# Minibinder interactions with a DUF4286 family protein

The starting design is a 68-residue minibinder, modelled against the edge of a β-sheet and the neighbouring helix of a DUF4286 family protein from Phycisphaerales.

Target: MSAQGPISLTVSPVAYTVIAETANSDSARAFSDWLLNGHIADVIRAGALSGSLVRIDTGDSQIYRFEVRYMFASDAAFRAYEAGPAASLRAEGIALFGPDSEHHVHFERTLGTVLNDSVRG

Starting design: MKLFEYAKDVRYAYFRKAKDKKGKEKLYVLVTLRNGRLLAVILDLETDEYETVKVKSPEEFFELIKAQ

Structure prediction before any mutation:
């Protein structure tokens, strides 16, 4: 009897996604500068395989919305990140962009398993 | 260190860890600005030293990663 079911033969990547939003252009600049000039690299040093930053088009030029997506090789790799380095990296983000900061940015986070990985490189 | 001093109008950025042809771990970075300009960088994760690489398209950037 298969422990993981009949079709699961390999470890699936995990996508950890942060959606960030602000109506303040200076805050959006500070946030994207922080991501590009250190934070994404730090998450990769801490265990992610890759990170992406996308400016999401909202139809409203006064709204700045970003998607940051980190890929981890497996749930185990993500759990190791969560159990170790994640707390300090999140604390830095809250200090710089949290509700009591000069550059408040609203955040939502999701975790997902990659389902359709038909690409082979 | 400041990897990108012109990040105010970023549309897309992609960071990927991969080994170079000498086997050293590097961080490959592509930034696309809203005005269409591309900036590509290869960063040494141990030393924070980096080099700028000219690419004409995102496809050329991904070919750099594959060509190792």
């Amino acid at each position: 009897m298969s422990a993981q079911g009949p079709i699961s033969l390999t470890v699936s990547p995990v996508a950890y996604t942060v959606i960030a939003e602000t109506a303040n252009s200076d805050s959006a600049r500070a946030f994207s500068d922080w991501l590009l000039n250190g934070h994404i690299a730090d998450v990769i040093r801490a265990g992610a395989l890759s990170g992406s930053l996308v400016r999401i088009d909202t139809g409203d030029s006064q709204i700045y919305r970003f998607e940051v997506r980190y890929m981890f090789a497996s749930d185990a790799a993500f759990r190791a990140y969560e159990a170790g380095p994640a707390a300090s990296l999140r604390a830095e983000g809250i200090a710089l962009f949290g509700p009591d900061s000069e550059h408040h940015v609203h955040f939502e986070r999701t975790l997902g398993t990659v389902l359709n990985d038909s690409v082979r490189g | 260190m400041k990897l990108f001093e012109y990040a105010k109008d970023v549309r897309y950025a992609y960071f990927r860890k991969a080994k170079d042809k000498k086997g050293k771990e590097k961080l490959y970075v592509l930034v696309t600005l809203r005005n269409g300009r591309l900036l590509a960088v290869i960063l040494d994760l141990e030393t924070d030293e980096y080099e700028t690489v000219k690419v004409k398209s995102p496809e050329e950037f991904f070919e750099l990663i594959k060509a190792q």

The binder's first strand extends the target's sheet: R11, A13, F15 and K17 form backbone hydrogen bonds with target R55, L53, G51 and L49, respectively. Binder F15 lies against L36, I40 and I44 of the target helix. The binder's N-terminal loop follows that helix past N37, D33 and R29, while binder L45 and D48 meet target R45.

All structures here are computed, and the effect of each sequence change is a prediction rather than a measurement. Each mutant is built on and compared with the template, the best design so far. Replacements always refer to the binder.

## 1. K2R/A7G/K8Y/R11L

With K2R/A7G/K8Y/R11L, predicted binding is essentially unchanged, and the starting design remains the template. In the loop, R2 still only grazes target N37, G7 trades side-chain contact with target D33 for a backbone hydrogen bond, and Y8 rests on target R29 as lysine did. L11 keeps the strand pairing with target R55, which needs only backbone atoms.

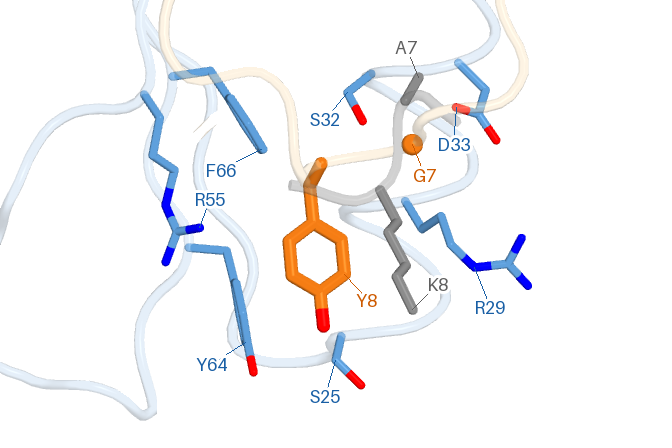
K8Y and A7G near target R29, S32 and D33, with old side chains gray, new ones orange and target residues blue. These views use one predicted model apiece and draw its polar contacts as dashes; only those that persist from model to model count as bonds in the text.

## 2. Y12R/F15E/R16V/L45Q

Y12R/F15E/R16V/L45Q makes predicted binding far weaker, with no reliable placement of the binder. In the template, Y12 covers target V54, R16 is peripheral and L45 touches target R45. F15E is a plausible cause, since it puts a charge against the hydrophobic target residues L36, I40 and I44, but it is not tested alone.

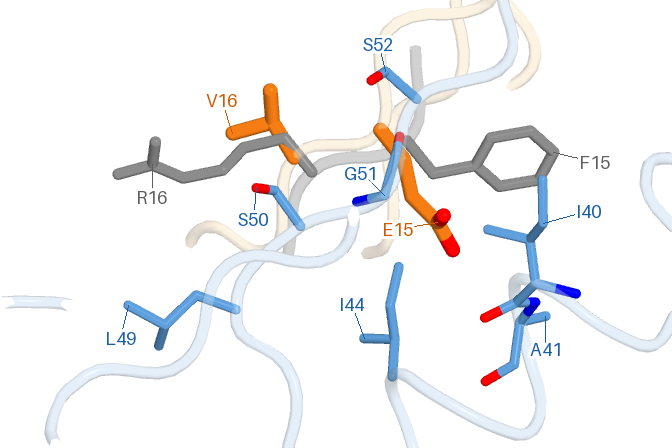
F15E and R16V overlaid on the template's pose, near target I40, I44 and S50.

## 3. F4V/K17M/L27V/D48L

F4V/K17M/L27V/D48L ranks about level with the template and is not kept. V4 retains the backbone bond to target N37 and adds contact with L36, while M17 preserves lysine's contacts. The shorter V27 reaches target I44 but no longer A41. L48 gives up the salt bridge to target R45, so that pair appears dispensable, unless the other replacements compensate.

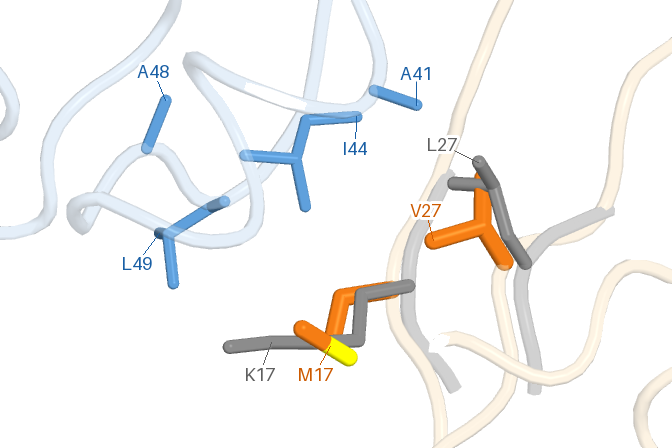
K17M and L27V beside target A41, I44 and L49.

## 4. K8E/Y14N/K17R/Y50F

For K8E/Y14N/K17R/Y50F, predicted affinity rises, and this mutant becomes the template. R17 keeps lysine's contacts and adds a hydrogen bond to the backbone of target I44, a good use of a long guanidinium-tipped side chain near a helix end. E8 largely withdraws from target R29, N14 loses tyrosine's contact with target S50, and position 50 of the binder stays off the interface.

The unchanged binder residue Y6 now touches target L36 and hydrogen-bonds to D33 and, through its backbone, to R29. Either this or the R17 bond could underlie the gain, and no single replacement can be credited.

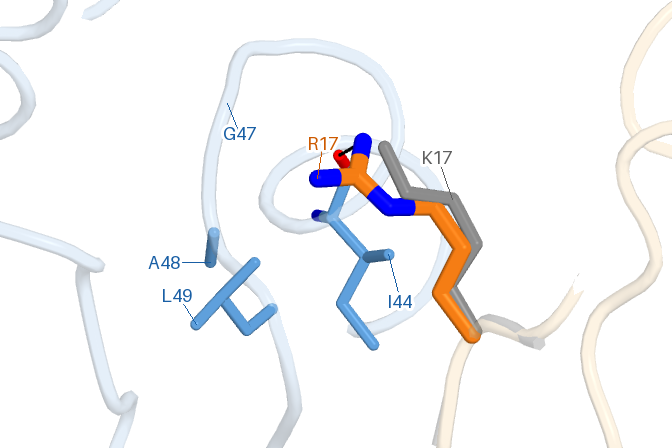
K17R with target I44, G47, A48 and L49.

## 5. N14T/F15Q

The predicted effect of N14T/F15Q is strongly negative, leaving the binding mode uncertain. N14 has only marginal contact in the template, whereas F15 lies among target L36, I40, I44 and G51. Exchanging that ring for a polar amide is the likelier problem.

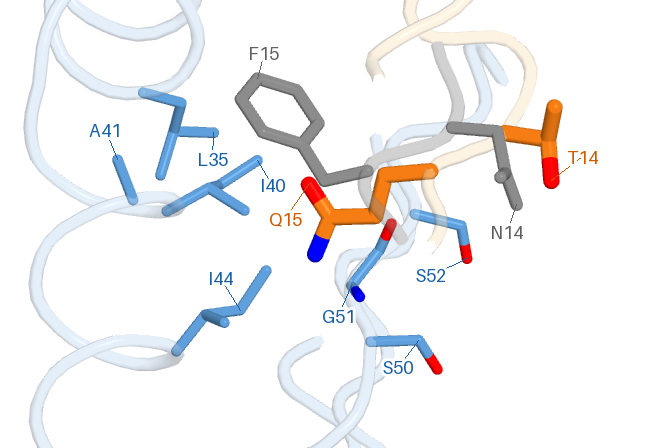
F15Q and N14T overlaid on the template's pose, near target I40, I44, G51 and S52.

## 6. Y6W/R11Y/F15I/L27F

Y6W/R11Y/F15I/L27F ranks far lower, and no dependable complex emerges. Isoleucine is hydrophobic, but its β-branched shape may not fill the space F15 occupies. W6 also lacks tyrosine's hydroxyl for target D33, and F27 adds bulk beside target A41 and I44. These possible causes cannot be separated.

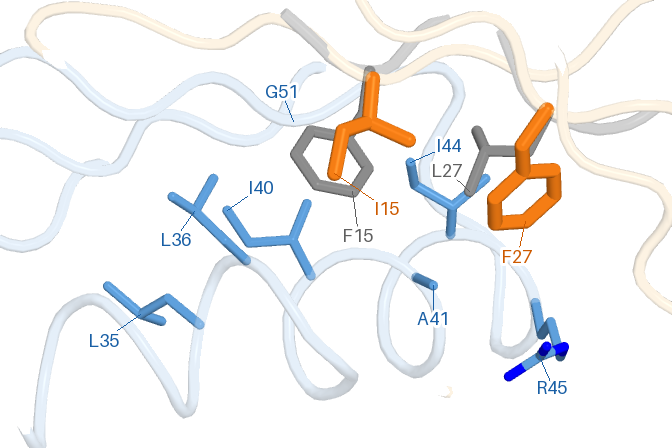
F15I and L27F facing target L36, I40, A41 and I44.

## 7. Y6N/R11L

Predicted binding is greatly reduced by Y6N/R11L. The short N6 holds none of tyrosine's contacts with target R29, D33 and L36, and L11 no longer pairs with target R55. Binder A7 loses its backbone bond to R29 and D9 its salt bridge to R55, which a new salt bridge from E8 to R29 does not offset. Because R11L was tolerated in mutant 1, albeit in another background, suspicion falls mainly on Y6N.

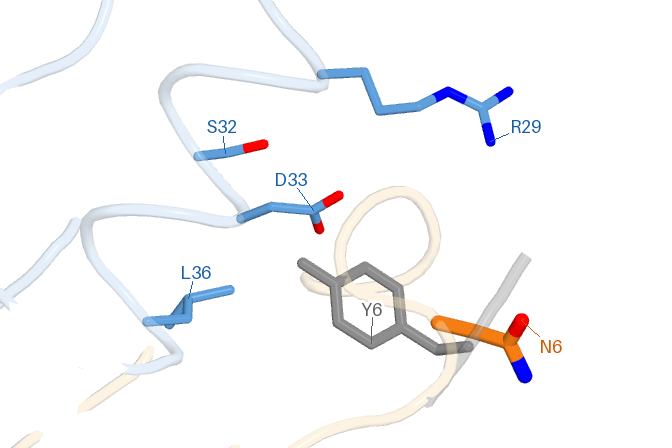
Y6N beside target R29, S32, D33 and L36.

## 8. F4L/R11Q/V31I/L45Q

With F4L/R11Q/V31I/L45Q, predicted affinity falls. The replaced positions keep their contacts, and Q11 and Q45 even add hydrogen bonds to the backbones of target R55 and A41, respectively. The losses lie elsewhere: binder Y6 leaves target R29, and binder D9 parts from R55. A less well seated loop may outweigh the added bonds.

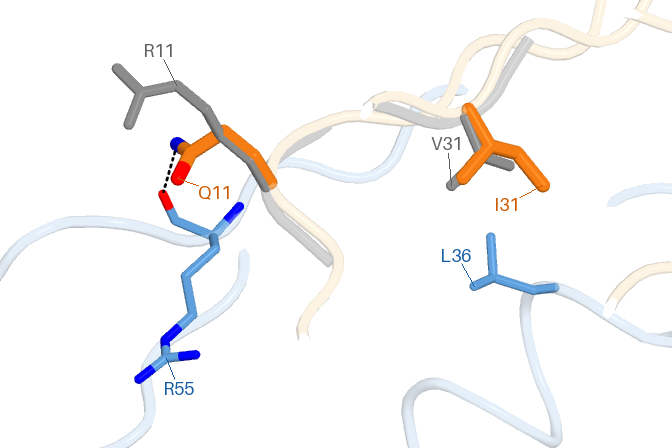
R11Q and V31I with target R55 and L36.

## 9. L3S/A7M/R11V/R17F

L3S/A7M/R11V/R17F gives much weaker predicted binding and an unresolved position on the target. In the template, positions 3, 7 and 11 bond through their backbones to target N37, R29 and R55, so the contacts say little about these replacements. F17 cannot supply arginine's side-chain bond to target I44, but designs with lysine or methionine there dock without it.

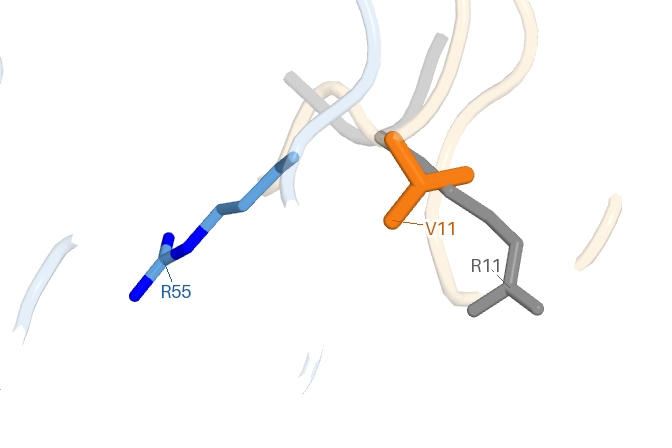
R11V next to target R55.

## 10. E8H/A13N/R34K/D48N

For E8H/A13N/R34K/D48N, the predicted effect is sharply negative, and the binder cannot be placed with confidence. E8 is marginal, K34 preserves a positive charge that lay near target R55, and the salt bridge from D48 to target R45 was lost harmlessly in mutant 3. That points tentatively to A13N, which puts a larger, polar residue of low strand propensity opposite target L53.

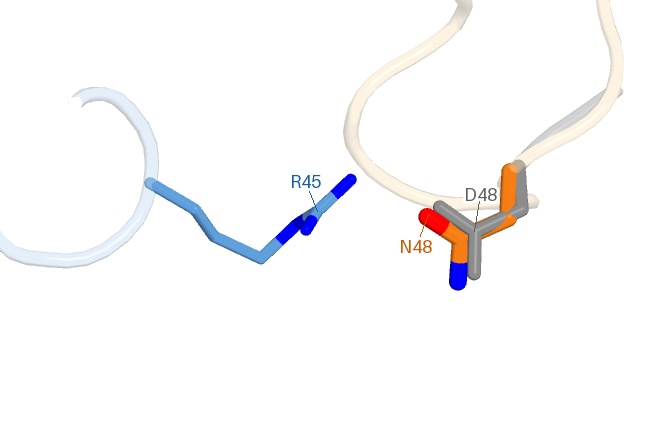
D48N overlaid on the template's pose, next to target R45.

## 11. F4N/F15M

F4N/F15M ranks much lower. M15 keeps the backbone bond to target G51 and still touches L36 and I40, but no longer rests against I44 or G51, suggesting that a flexible chain covers this patch less well than a ring. N4 contacts target D33 and N37 but loses the backbone bond to N37, and binder Y6 and A7 release target R29. Both replacements may contribute.

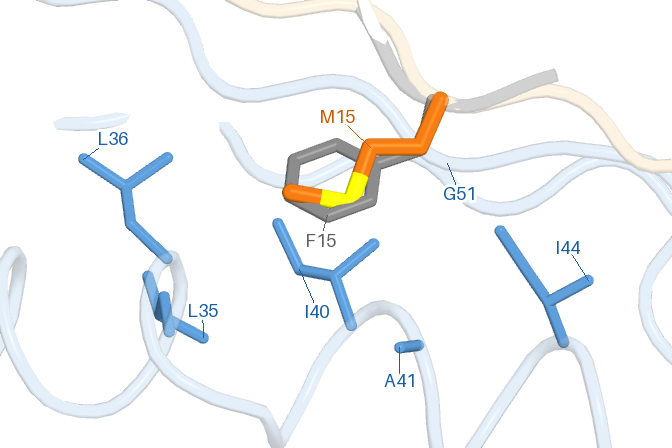
F15M among target L36, I40, I44 and G51.

## 12. Y12P/N14D

Predicted affinity drops steeply with Y12P/N14D, and the docking becomes unreliable. Proline removes the ring that covers target V54 and, lacking a backbone NH, probably distorts the pairing strand. Aspartate is also a poor strand former.

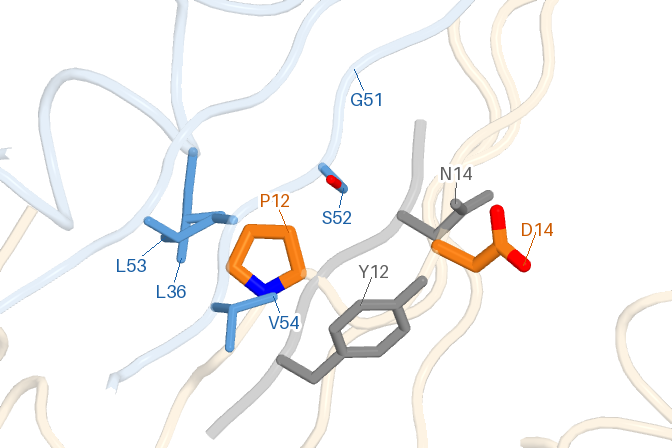
Y12P and N14D overlaid on the template's pose, along target G51, S52, L53 and V54.

## 13. Y6F/D9R/N14F/N35R

Y6F/D9R/N14F/N35R reduces predicted binding. F6 has no stable target contact despite keeping the ring, which suggests that tyrosine's hydroxyl bond to target D33 helps seat it. R9 loses the salt bridge to target R55, A7 loses its bond to target R29, and R35 stays clear of the target. New contacts, including F14 with target S50 and binder K2 with target D33, do not make up the difference.

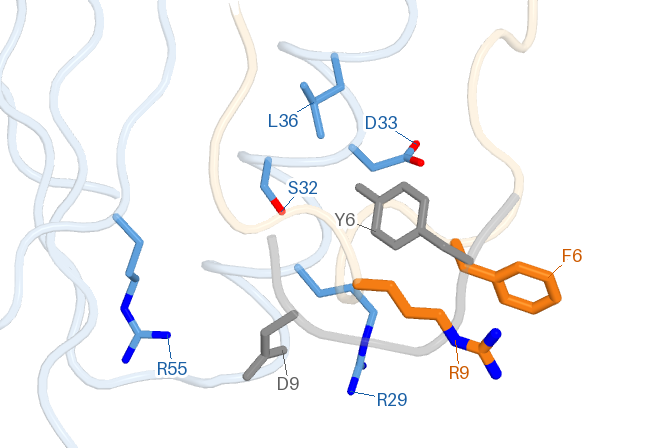
Y6F and D9R with target R29, D33, L36 and R55.

## 14. F15P/R17F

With F15P/R17F, predicted binding is far weaker and no trustworthy arrangement is found. P15 removes both the ring facing the target helix and the backbone NH available for pairing with target G51. F17 also forfeits the side-chain bond to target I44.

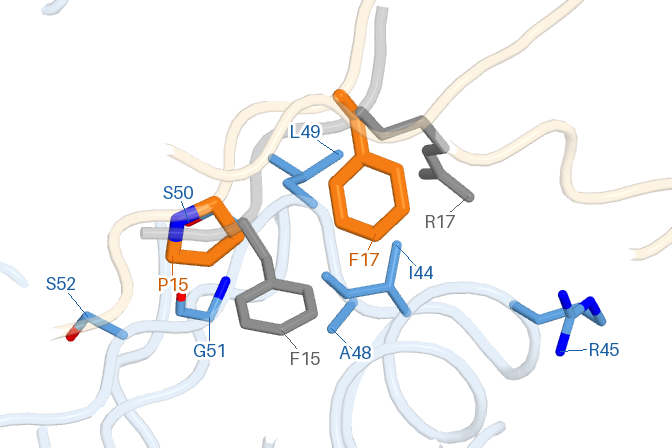
F15P and R17F overlaid on the template's pose, near target I44, L49 and G51.

## 15. K2A/L3E/E8M/L45W

K2A/L3E/E8M/L45W has a large negative predicted effect, leaving the complex ill-defined. K2 and E8 only skim the target, and L3 bonds to target N37 through its backbone. Tryptophan may be too bulky where L45 meets target R45, but the contacts do not establish a cause.

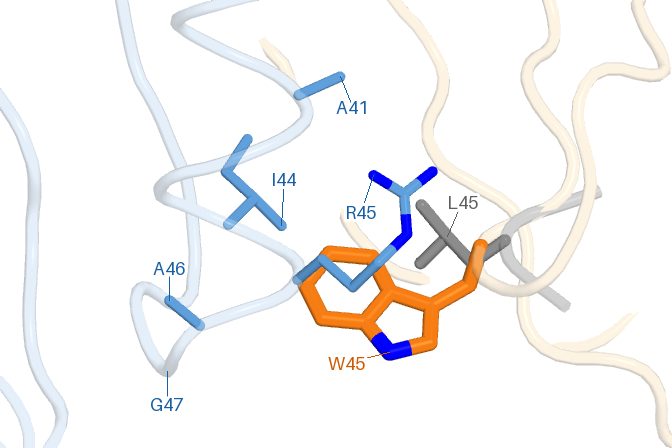
L45W overlaid on the template's pose, near target A41, I44 and R45.

## 16. E25D/E46K

Predicted binding is improved by E25D/E46K, which becomes the template. Neither position makes steady contact with the target before or after, and binder D9 loses its salt bridge to target R55. The contacts do not explain the gain, though an effect on the binder's fold or overall charge is possible.

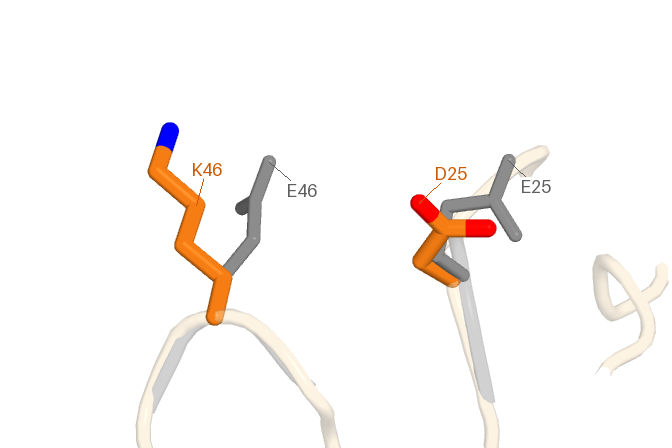
E25D and E46K, with no target residue close enough to be drawn.

## 17. Y6N/N14Y/K46E/P58L

Y6N/N14Y/K46E/P58L ranks far lower and is not kept. As in mutant 7, N6 abandons target R29, D33 and L36. Binder F15 also loses side-chain contact with target G51, and binder V31 leaves L36. Y14 regains target S50 and binder K2 pairs with target D33, without rescuing the design. Positions 46 and 58 remain off the interface, although K46E undoes part of the preceding gain's sequence change and may contribute.

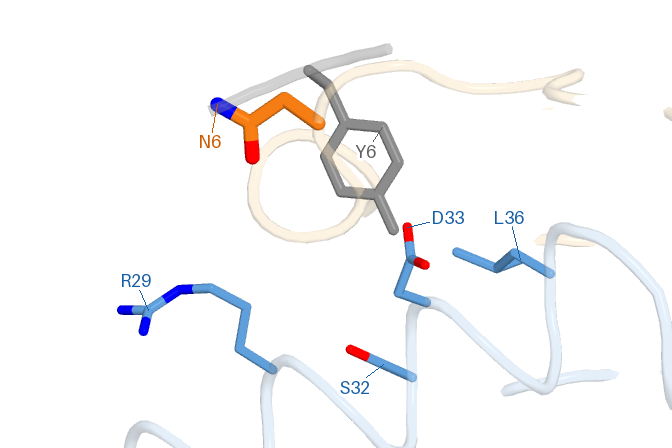
Y6N with target R29, S32, D33 and L36.

## What the predictions favor

The best design is mutant 16, which carries K8E/Y14N/K17R/E25D/E46K/Y50F and has stronger predicted binding than the start. Its interface is confidently modelled and includes salt bridges from binder D9 to target R29 and from binder R34 to target D57.

Final design: MKLFEYAEDVRYANFRRAKDKKGKDKLYVLVTLRNGRLLAVILDLKTDEFETVKVKSPEEFFELIKAQ

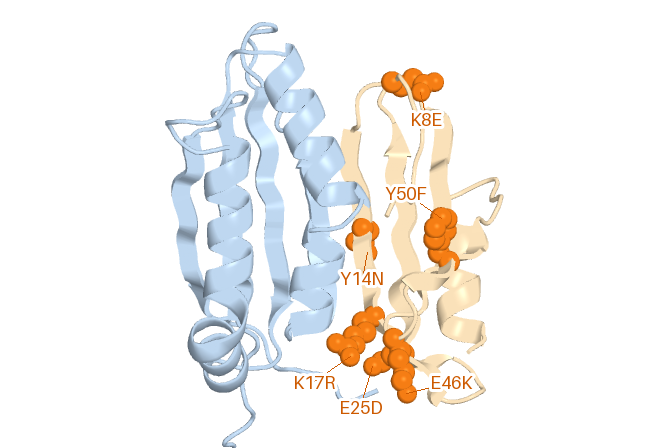
The whole final complex, with the target pale blue, the binder pale orange and side chains that differ from the start as orange spheres.

The predictions favor a regular strand whose positions 11, 13, 15 and 17 pair with the target's sheet edge, with phenylalanine at 15 covering target L36, I40 and I44. Every mutant that replaces F15 ranks far lower, though each carries other replacements. Arginine at 17 offers an extra bond to target I44, and tyrosine at 12 covers target V54. In the loop, tyrosine at 6 supplies both a ring for target R29 and L36 and a hydroxyl for D33.

The predictions argue against proline in the pairing strand, polar or non-aromatic residues at 15, loss of Y6 and, more tentatively, asparagine in place of A13. Position 8 appears more permissive, as does the salt bridge at 48, and added peripheral contacts do not seem to compensate for unseating the loop.